Scientist: The starting design is a 122-residue nanobody against the bacterial ESX secretion-associated protein EspG.

Target sequence: MRFALSRLEFDLCWEHLKLGEYPTILTISSHGATSDERRALLAGAWRGLAARGLVERSDLDPRLAGWLELLARPEREVDARLRLDDGPRIRAVAAARRGHAVLAMLTTETLVLQRIDESGLADAVVSLLPTHQTPRSRSISLLATDLEKAASVAGASASKMELALRDNGVPRPDAQKIASVLGGVTRMGQFGTAVRPLRNGSPGPRVRGPYAVSFYDTEEGRWQFTRRPSGDGRDWSTLSPADHQRLVHSVSELLSATG

Starting nanobody: QVQLVESGGGLVQAGGSLRLSCAASGLIFSRYAMGWFRQAPGKEREFVAAIFPGGNTNYADSVKGRFTISRDNSKNTQYLQMNSLKPEDTAVYYCAADMTLNVRNARWYEYWGQGTQVTVSS

Co-folded model of the target and the binder:
């Protein structure tokens, strides 16, 4: 089962159900410059939804309503911010509550909702990525602060990135590879996580995961960047070749560590 | 939810100084890169400065030596100290946040403030 809503229809449904603030990943602008204009726009959208069979006797379709209600206060969620082409970013969230789960994908024009398995949140968002090859390369680990220091010096320049990494003591083959990957990106994105741990049987405050899992596509293939604390109190970043399964695993690990 | 609120903008004479602040809520501030972008009328939004979680900074060439970005993780706030202001610095200044290494590219920042106006008179 799948629903597609325009942004105006999404705005209407959210207000009609009185769901409050949007989840950050799904935030859209309110429609209508004045109260009168907004009323007219929403009335038109309501009639459109009724014509599509999504309204019966002043009620939204129960499944659509239930999925939007789930998105408003999920117990667990994985979000994705994806740049897959020259167009605008795709924003997505896979969210679960009480054994039910929904994937929401927001583009410039539409919100698409579909049912997913609650055990497959990471898989659902990673599956939005186009097929790409996996590079035959080793993983490279370095201190997150060394990576950030090099990035701060290099800006957008791959040659400056390599030099800055070497100045930080990164071996030349590793510095060359990191700079090559970051300089050759054709598609990229980030996956994040959040949970609402139960408090007295009810969802508590939302807790966001401490890191993101990033992917980068180059001509050589798909790479991931992960970040992990170590026992010495320093964070490490790891650049790795990634197939579908490895990326799903990394995102799932982040979700398990959230909360 | 996540909120970024800029303050400290205003009208100032050329050669003067302003300090912008951006207070963040709803995120683990210490994990985010923080940025400043600006947009003058009729122009595209442009990068000004960014500060990484570890404190490293990057500046647009047009502001190097005049602007200083900083952050106070205990207050969930970043700052932009703007010295030696020029009429060319007149713009709306936007605070931005994301977990990105690509701090100069506005497309990678998920969270944005509403902006604060800075006007530099000659």
């Amino acid at each position: 089962m799948r629903f597609a809503l325009s942004r105006l229809e999404f705005d209407l449904c959210w207000e009609h159900l009185k769901l409050g603030e949007y989840p950050t990943i799904l935030t859209i602008s309110s429609h209508g410059a004045t109260s009168d204009e907004r009323r007219a726009l929403l009335a038109g959208a309501w009639r459109g939804l009724a014509a599509r069979g999504l309204v019966e006797r002043s009620d939204l379709d129960p499944r659509l309503a239930g999925w939007l209600e789930l998105l408003a206060r999920p117990e667990r969620e994985v979000d994705a911010r994806l740049r897959l082409d020259d167009g605008p970013r795709i924003r997505a969230v896979a969210a679960a509550r009480r054994g039910h789960a929904v994937l929401a994908m927001l583009t410039t024009e539409t919100l698409v909702l579909q049912r997913i398995d609650e055990s497959g949140l990471a898989d659902a968002v990673v599956s939005l990525l186009p097929t790409h090859q996996t590079p035959r390369s080793r993983s490279i680990s370095l201190l997150a602060t060394d990576l950030e220091k090099a990035a701060s010096v290099a800006g957008a320049s791959a040659s400056k990135m390599e030099l800055a990494l070497r100045d930080n003591g990164v071996p030349r083959p590793d510095a060359q590879k990191i700079a090559s990957v970051l300089g050759g990106v054709t598609r990229m994105g980030q996956f994040g996580t959040a949970v609402r741990p139960l408090r007295n049987g009810s969802p508590g405050p939302r807790v966001r995961g401490p890191y993101a899992v990033s992917f980068y596509d180059t001509e050589e293939g798909r790479w991931q960047f992960t970040r992990r604390p170590s026992g010495d109190g320093r964070d490490w970043s790891t650049l790795s070749p990634a197939d579908h399964q490895r990326l799903v695993h990394s995102v799932s690990e982040l979700l398990s560590a959230t909360g | 939810q996540v909120q970024l609120v800029e303050s400290g903008g205003g009208l100032v004479q050329a050669g003067g100084s302003l300090r912008l602040s951006c207070a963040a809520s709803g995120l683990i501030f210490s994990r985010y890169a923080m940025g400043w972008f600006r947009q003058a009328p009729g122009k595209e939004r442009e990068f000004v400065a960014a500060i990484f979680p570890g404190g490293n900074t990057n500046y647009a060439d047009s502001v190097k030596g005049r602007f200083t970005i900083s952050r106070d993780n205990s207050k969930n706030t970043q700052y932009l100290q703007m010295n030696s202001l020029k009429p060319e610095d007149t713009a709306v200044y936007y605070c931005a946040a994301d977990m990105t290494l690509n701090v100069r590219n506005a497309r990678w920042y998920e969270y944005w403030g509403q902006g604060t106006q800075v006007t530099v008179s000659s």

How does it sit on the target?

Colleague: Every structure and binding effect we discuss is a computational prediction, not a measurement. Numbering runs sequentially along each chain and follows no antibody scheme.

CDR3 makes much of the interface. Its M99 forms a backbone hydrogen bond to target Q190, L101 rests against target L147, W108 lies against target R83 and M188, and E110 forms salt bridges with target R81 and R89. In CDR2, F52 covers target E148, A151 and S152 on a helix, while R31 in CDR1 reaches target Y211 and D235.

Scientist: What does N56S in CDR2 do?

Colleague: It is expected to help. The asparagine leans on target K149, whereas the smaller serine only grazes target E148, K149 and S152. Less bulk may suit this spot beside the helix, though contacts also change farther away: binder W108 gains a backbone hydrogen bond to target R81, and binder R31 loses its salt bridge. N56S is carried forward.

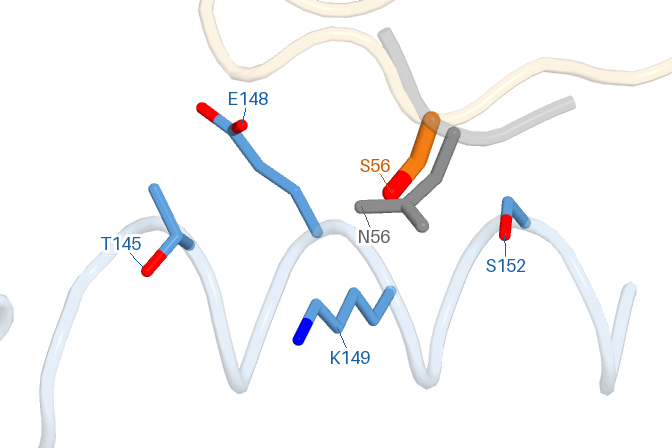
N56S beside target T145, E148, K149 and S152, with the old side chain gray, the new one orange and target residues blue. Here and below, any dashes link polar atoms that lie close in one sampled model; only those that persist from model to model count as bonds in the text.

Scientist: And adding N102L, in CDR3?

Colleague: Computed binding goes up. The asparagine hardly reaches target M188, but leucine settles against target L182 and V185. The pose shifts, and binder L101 also meets target L182. A nonpolar side chain probably suits this hydrophobic patch better than an amide does. N56S/N102L becomes the best design so far.

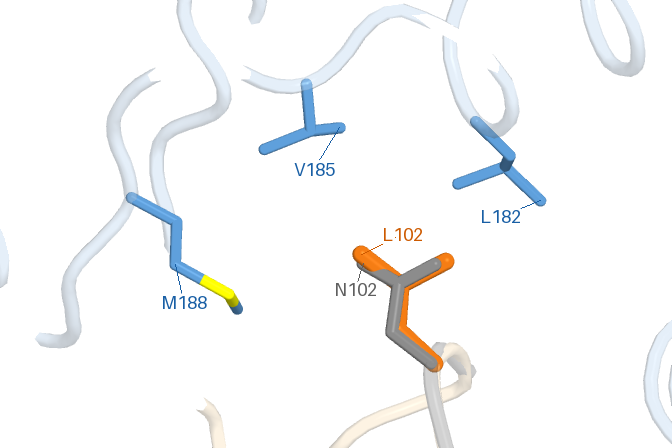
N102L with target L182, V185 and M188, the old binder laid onto the new pose.

Scientist: How about G54N in CDR2?

Colleague: That mutant is predicted to bind worse. It keeps the glycine's backbone hydrogen bond to target E148 and adds hydrogen bonds to target T145, so the local contacts don't explain the result. Perhaps the loop needs glycine's backbone freedom, or the new bonds don't repay the cost of stripping water from the amide. Glycine stays.

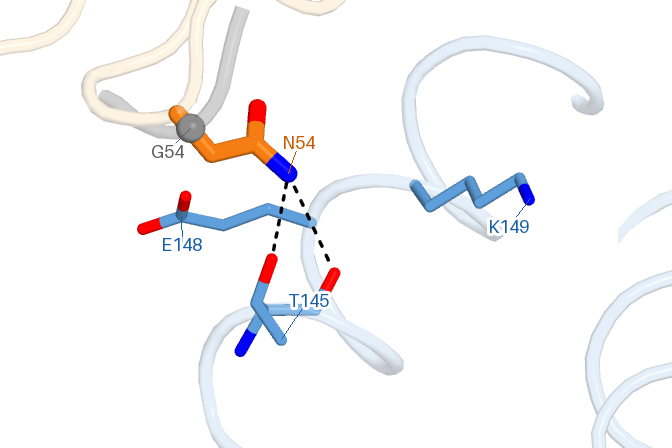
G54N with target T145, E148 and K149.

Scientist: What happens with T57Q, in the same loop?

Colleague: Computed binding is essentially unchanged. Threonine and glutamine both just brush target S152, so the longer side chain seems to find nothing more to hold. The mutation is not kept.

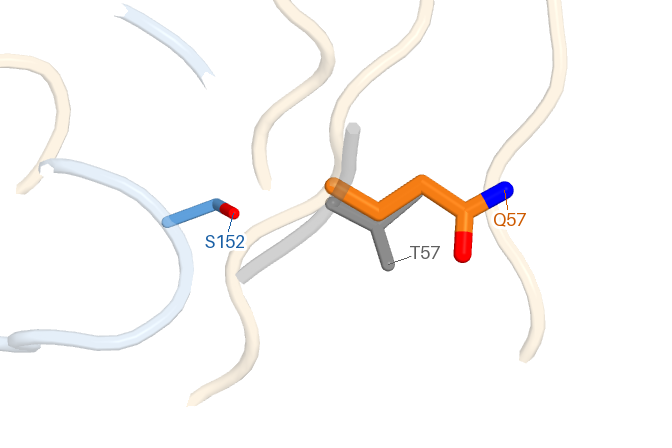
T57Q next to target S152.

Scientist: What about reversing a charge in CDR3 with D98R?

Colleague: It is expected to hurt a great deal. In the best design so far, the aspartate forms salt bridges with target R83 and R89 and a hydrogen bond with target Q190. Arginine gives these up for glancing contact with target R81, M188, G189 and Q190. It also brings positive charge to an arginine-rich surface, which probably compounds the loss. D98 remains.

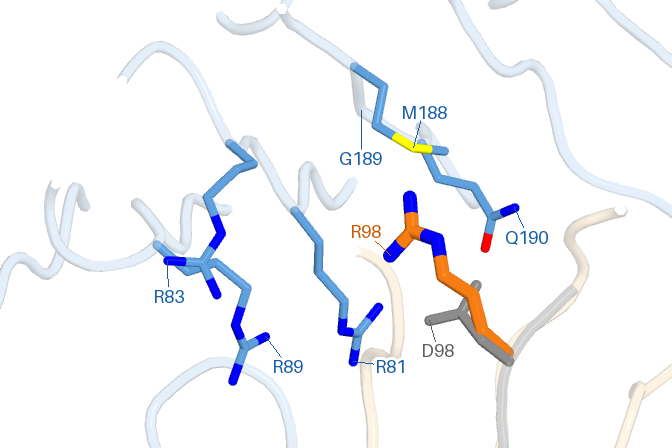
D98R among target R81, R83, R89, M188, G189 and Q190.

Scientist: How does P53K in CDR2 fare?

Colleague: This is expected to be a much weaker binder. Proline sits against target R227, and lysine replaces that contact with a positive charge near the arginine. Binder L101 also loses touch with target L182 and F225. Repulsion is a plausible cause, perhaps along with losing proline's constraint on the loop. Proline is retained.

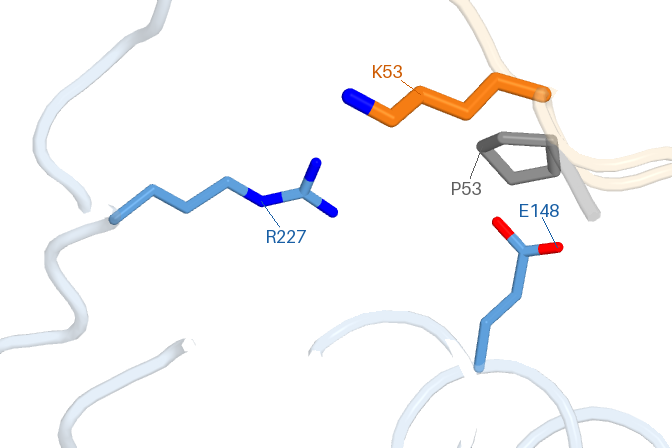
P53K with target E148 and R227.

Scientist: And W108Y, exchanging one aromatic for another in CDR3?

Colleague: Computed binding goes down sharply. Tryptophan spans target R83, V185 and M188, while tyrosine keeps R83 and M188 but misses V185. Binder L102 also comes away from target L182 and V185, and binder R107 loses a salt bridge to target D86. The larger ring appears to support the packing around it, and W108 stays.

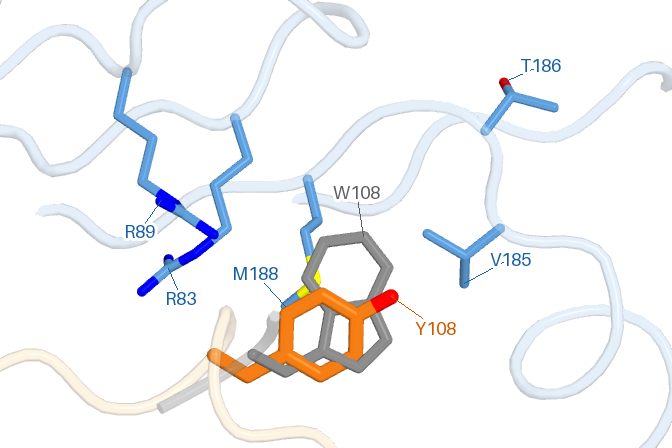
W108Y with target R83, R89, V185, T186 and M188.

Scientist: What does N58S do, back in CDR2?

Colleague: The mutant is predicted to bind better. Both residues hydrogen-bond to the backbone of target S152, but serine also nestles against that residue, with no contact changes elsewhere. The shorter side chain may make the same bond with a closer fit. N56S/N58S/N102L is now the best design so far.

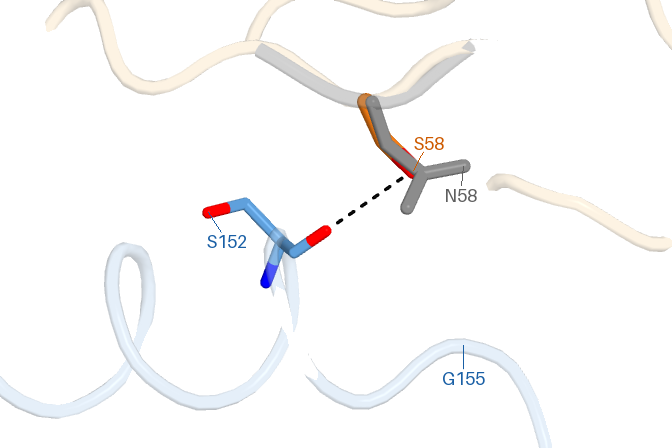
N58S with target S152 and G155.

Scientist: What comes of R107D in CDR3?

Colleague: It is expected to hurt. The arginine lies against target R83 despite their like charges, hydrogen-bonds to the backbones of target D85 and T186, and pairs with target D86. Aspartate trades these for a salt bridge with target R83 and a backbone hydrogen bond to target R89. The pose moves, and binder R31 loses its bonds to target G209 and P210. Relieving one repulsion apparently doesn't make up for the lost network, and R107 is kept.

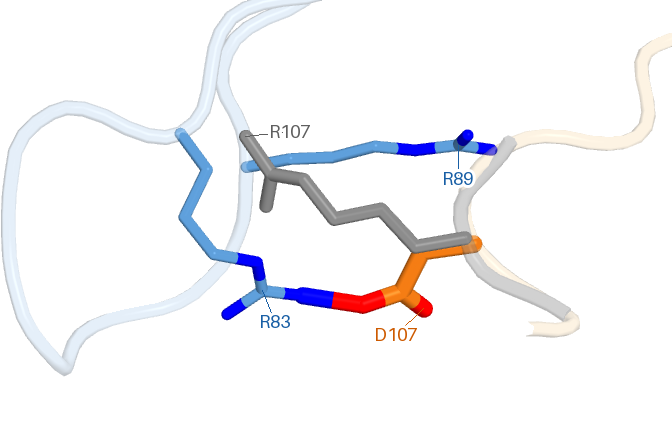
R107D with target R83 and R89, the old binder laid onto the new pose.

Scientist: How about L102G, in the same loop?

Colleague: Computed binding goes down. Leucine's contacts with target L182 and V185 disappear, and glycine makes no lasting contact of its own. Leucine therefore does better than both asparagine and glycine, which supports the idea that covering this patch matters. It stays.

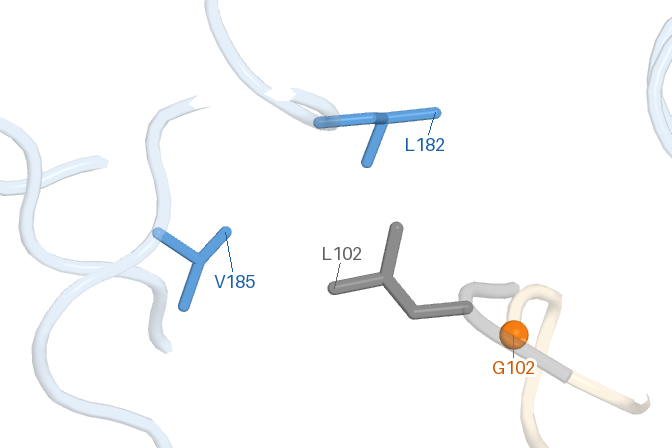
L102G with target L182 and V185.

Scientist: And R104H, a little farther along CDR3?

Colleague: Predicted binding holds level. Either side chain rests against target G155, in a loop, so this contact doesn't seem to need arginine's length or full charge. The design keeps R104.

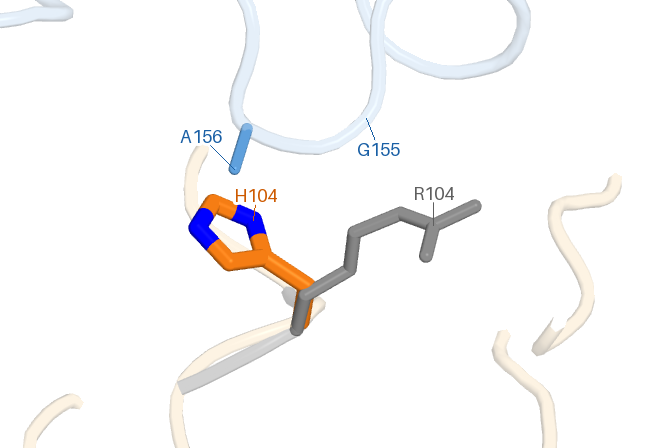
R104H beside target G155 and A156.

Scientist: What does R107K do in CDR3?

Colleague: It is expected to make little difference. Lysine lacks arginine's hydrogen bonds to the backbones of target D85 and T186, but retains the contact with target R83 and the salt bridge with target D86. Taken with R107D, this suggests that a long, positive side chain matters more than those hydrogen bonds. Arginine remains in place.

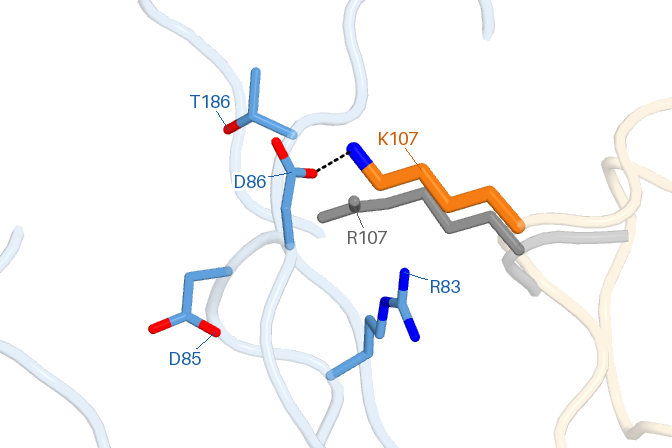
R107K with target R83, D85, D86 and T186.

Scientist: How does Y109Q fare, also in CDR3?

Colleague: That mutant is predicted to bind far worse. Tyrosine makes a backbone hydrogen bond to target R89, while glutamine has no persistent target contact. Binder R31 also lets go of target G209 and P210, and binder P53 of target R227. Glutamine could in principle make the same backbone bond, so the ring may act indirectly by holding CDR3 in shape. Y109 is retained.

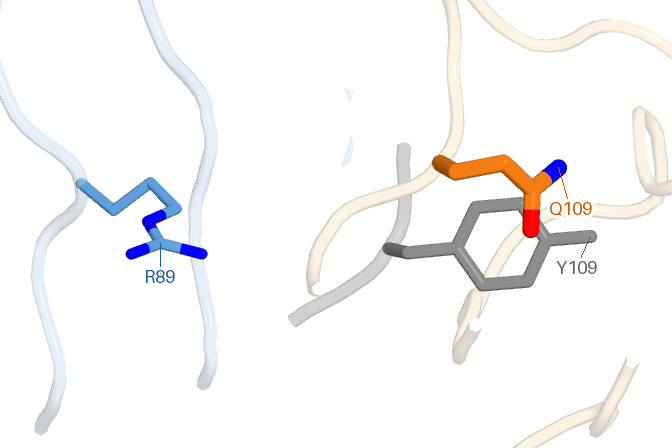
Y109Q next to target R89.

Scientist: And Y111W, at the base of CDR3?

Colleague: Computed binding stays about the same. Tyrosine's hydrogen bond to target R81 gives way to tryptophan lying against target R91. Meanwhile binder D98 gains a salt bridge with target R81 and loses its hydrogen bond to target Q190. The exchanges may roughly cancel, and the mutation is not adopted.

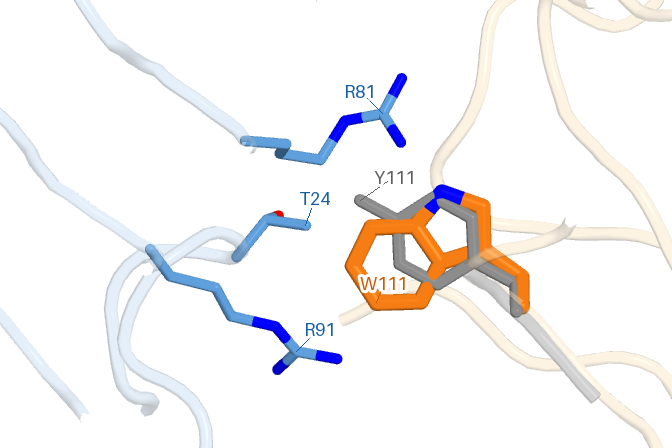
Y111W with target T24, R81 and R91.

Scientist: Which design comes out best overall?

Colleague: N56S/N58S/N102L, which is expected to be a much stronger binder than the starting design and has a confidently predicted interface.

Its sequence is: QVQLVESGGGLVQAGGSLRLSCAASGLIFSRYAMGWFRQAPGKEREFVAAIFPGGSTSYADSVKGRFTISRDNSKNTQYLQMNSLKPEDTAVYYCAADMTLLVRNARWYEYWGQGTQVTVSS

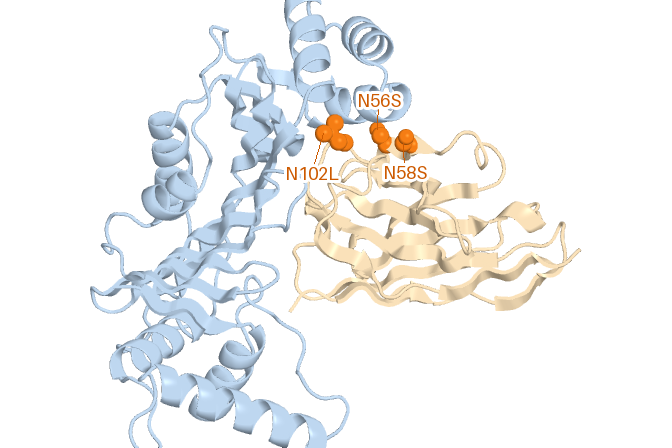
The whole final complex, with the target pale blue, the binder pale orange and the side chains that differ from the start as orange spheres.

Scientist: So what does this target want from a binder?

Colleague: The predictions favor a CDR3 that combines hydrophobic packing with well-placed charges. Leucine at 102 and tryptophan at 108 cover target L182, V185 and M188 between them, and tyrosine at 109 may brace the loop. Aspartate at 98 suits the site near target Q190 and the neighboring arginines, while 107 takes arginine or lysine to reach target D86. Binder F52, M99, L101 and E110 also sit in the interface, though no mutant tests them.

In CDR2, the predictions favor compact residues: proline at 53, glycine at 54 and serines at 56 and 58. Binder positions 57, 104 and 111 each tolerate the one substitution tried, without gain. The things to avoid are positive charge at 53 or 98, negative charge at 107, and smaller side chains at 102, 108 or 109. As G54N shows, extra hydrogen bonds alone don't guarantee better predicted binding.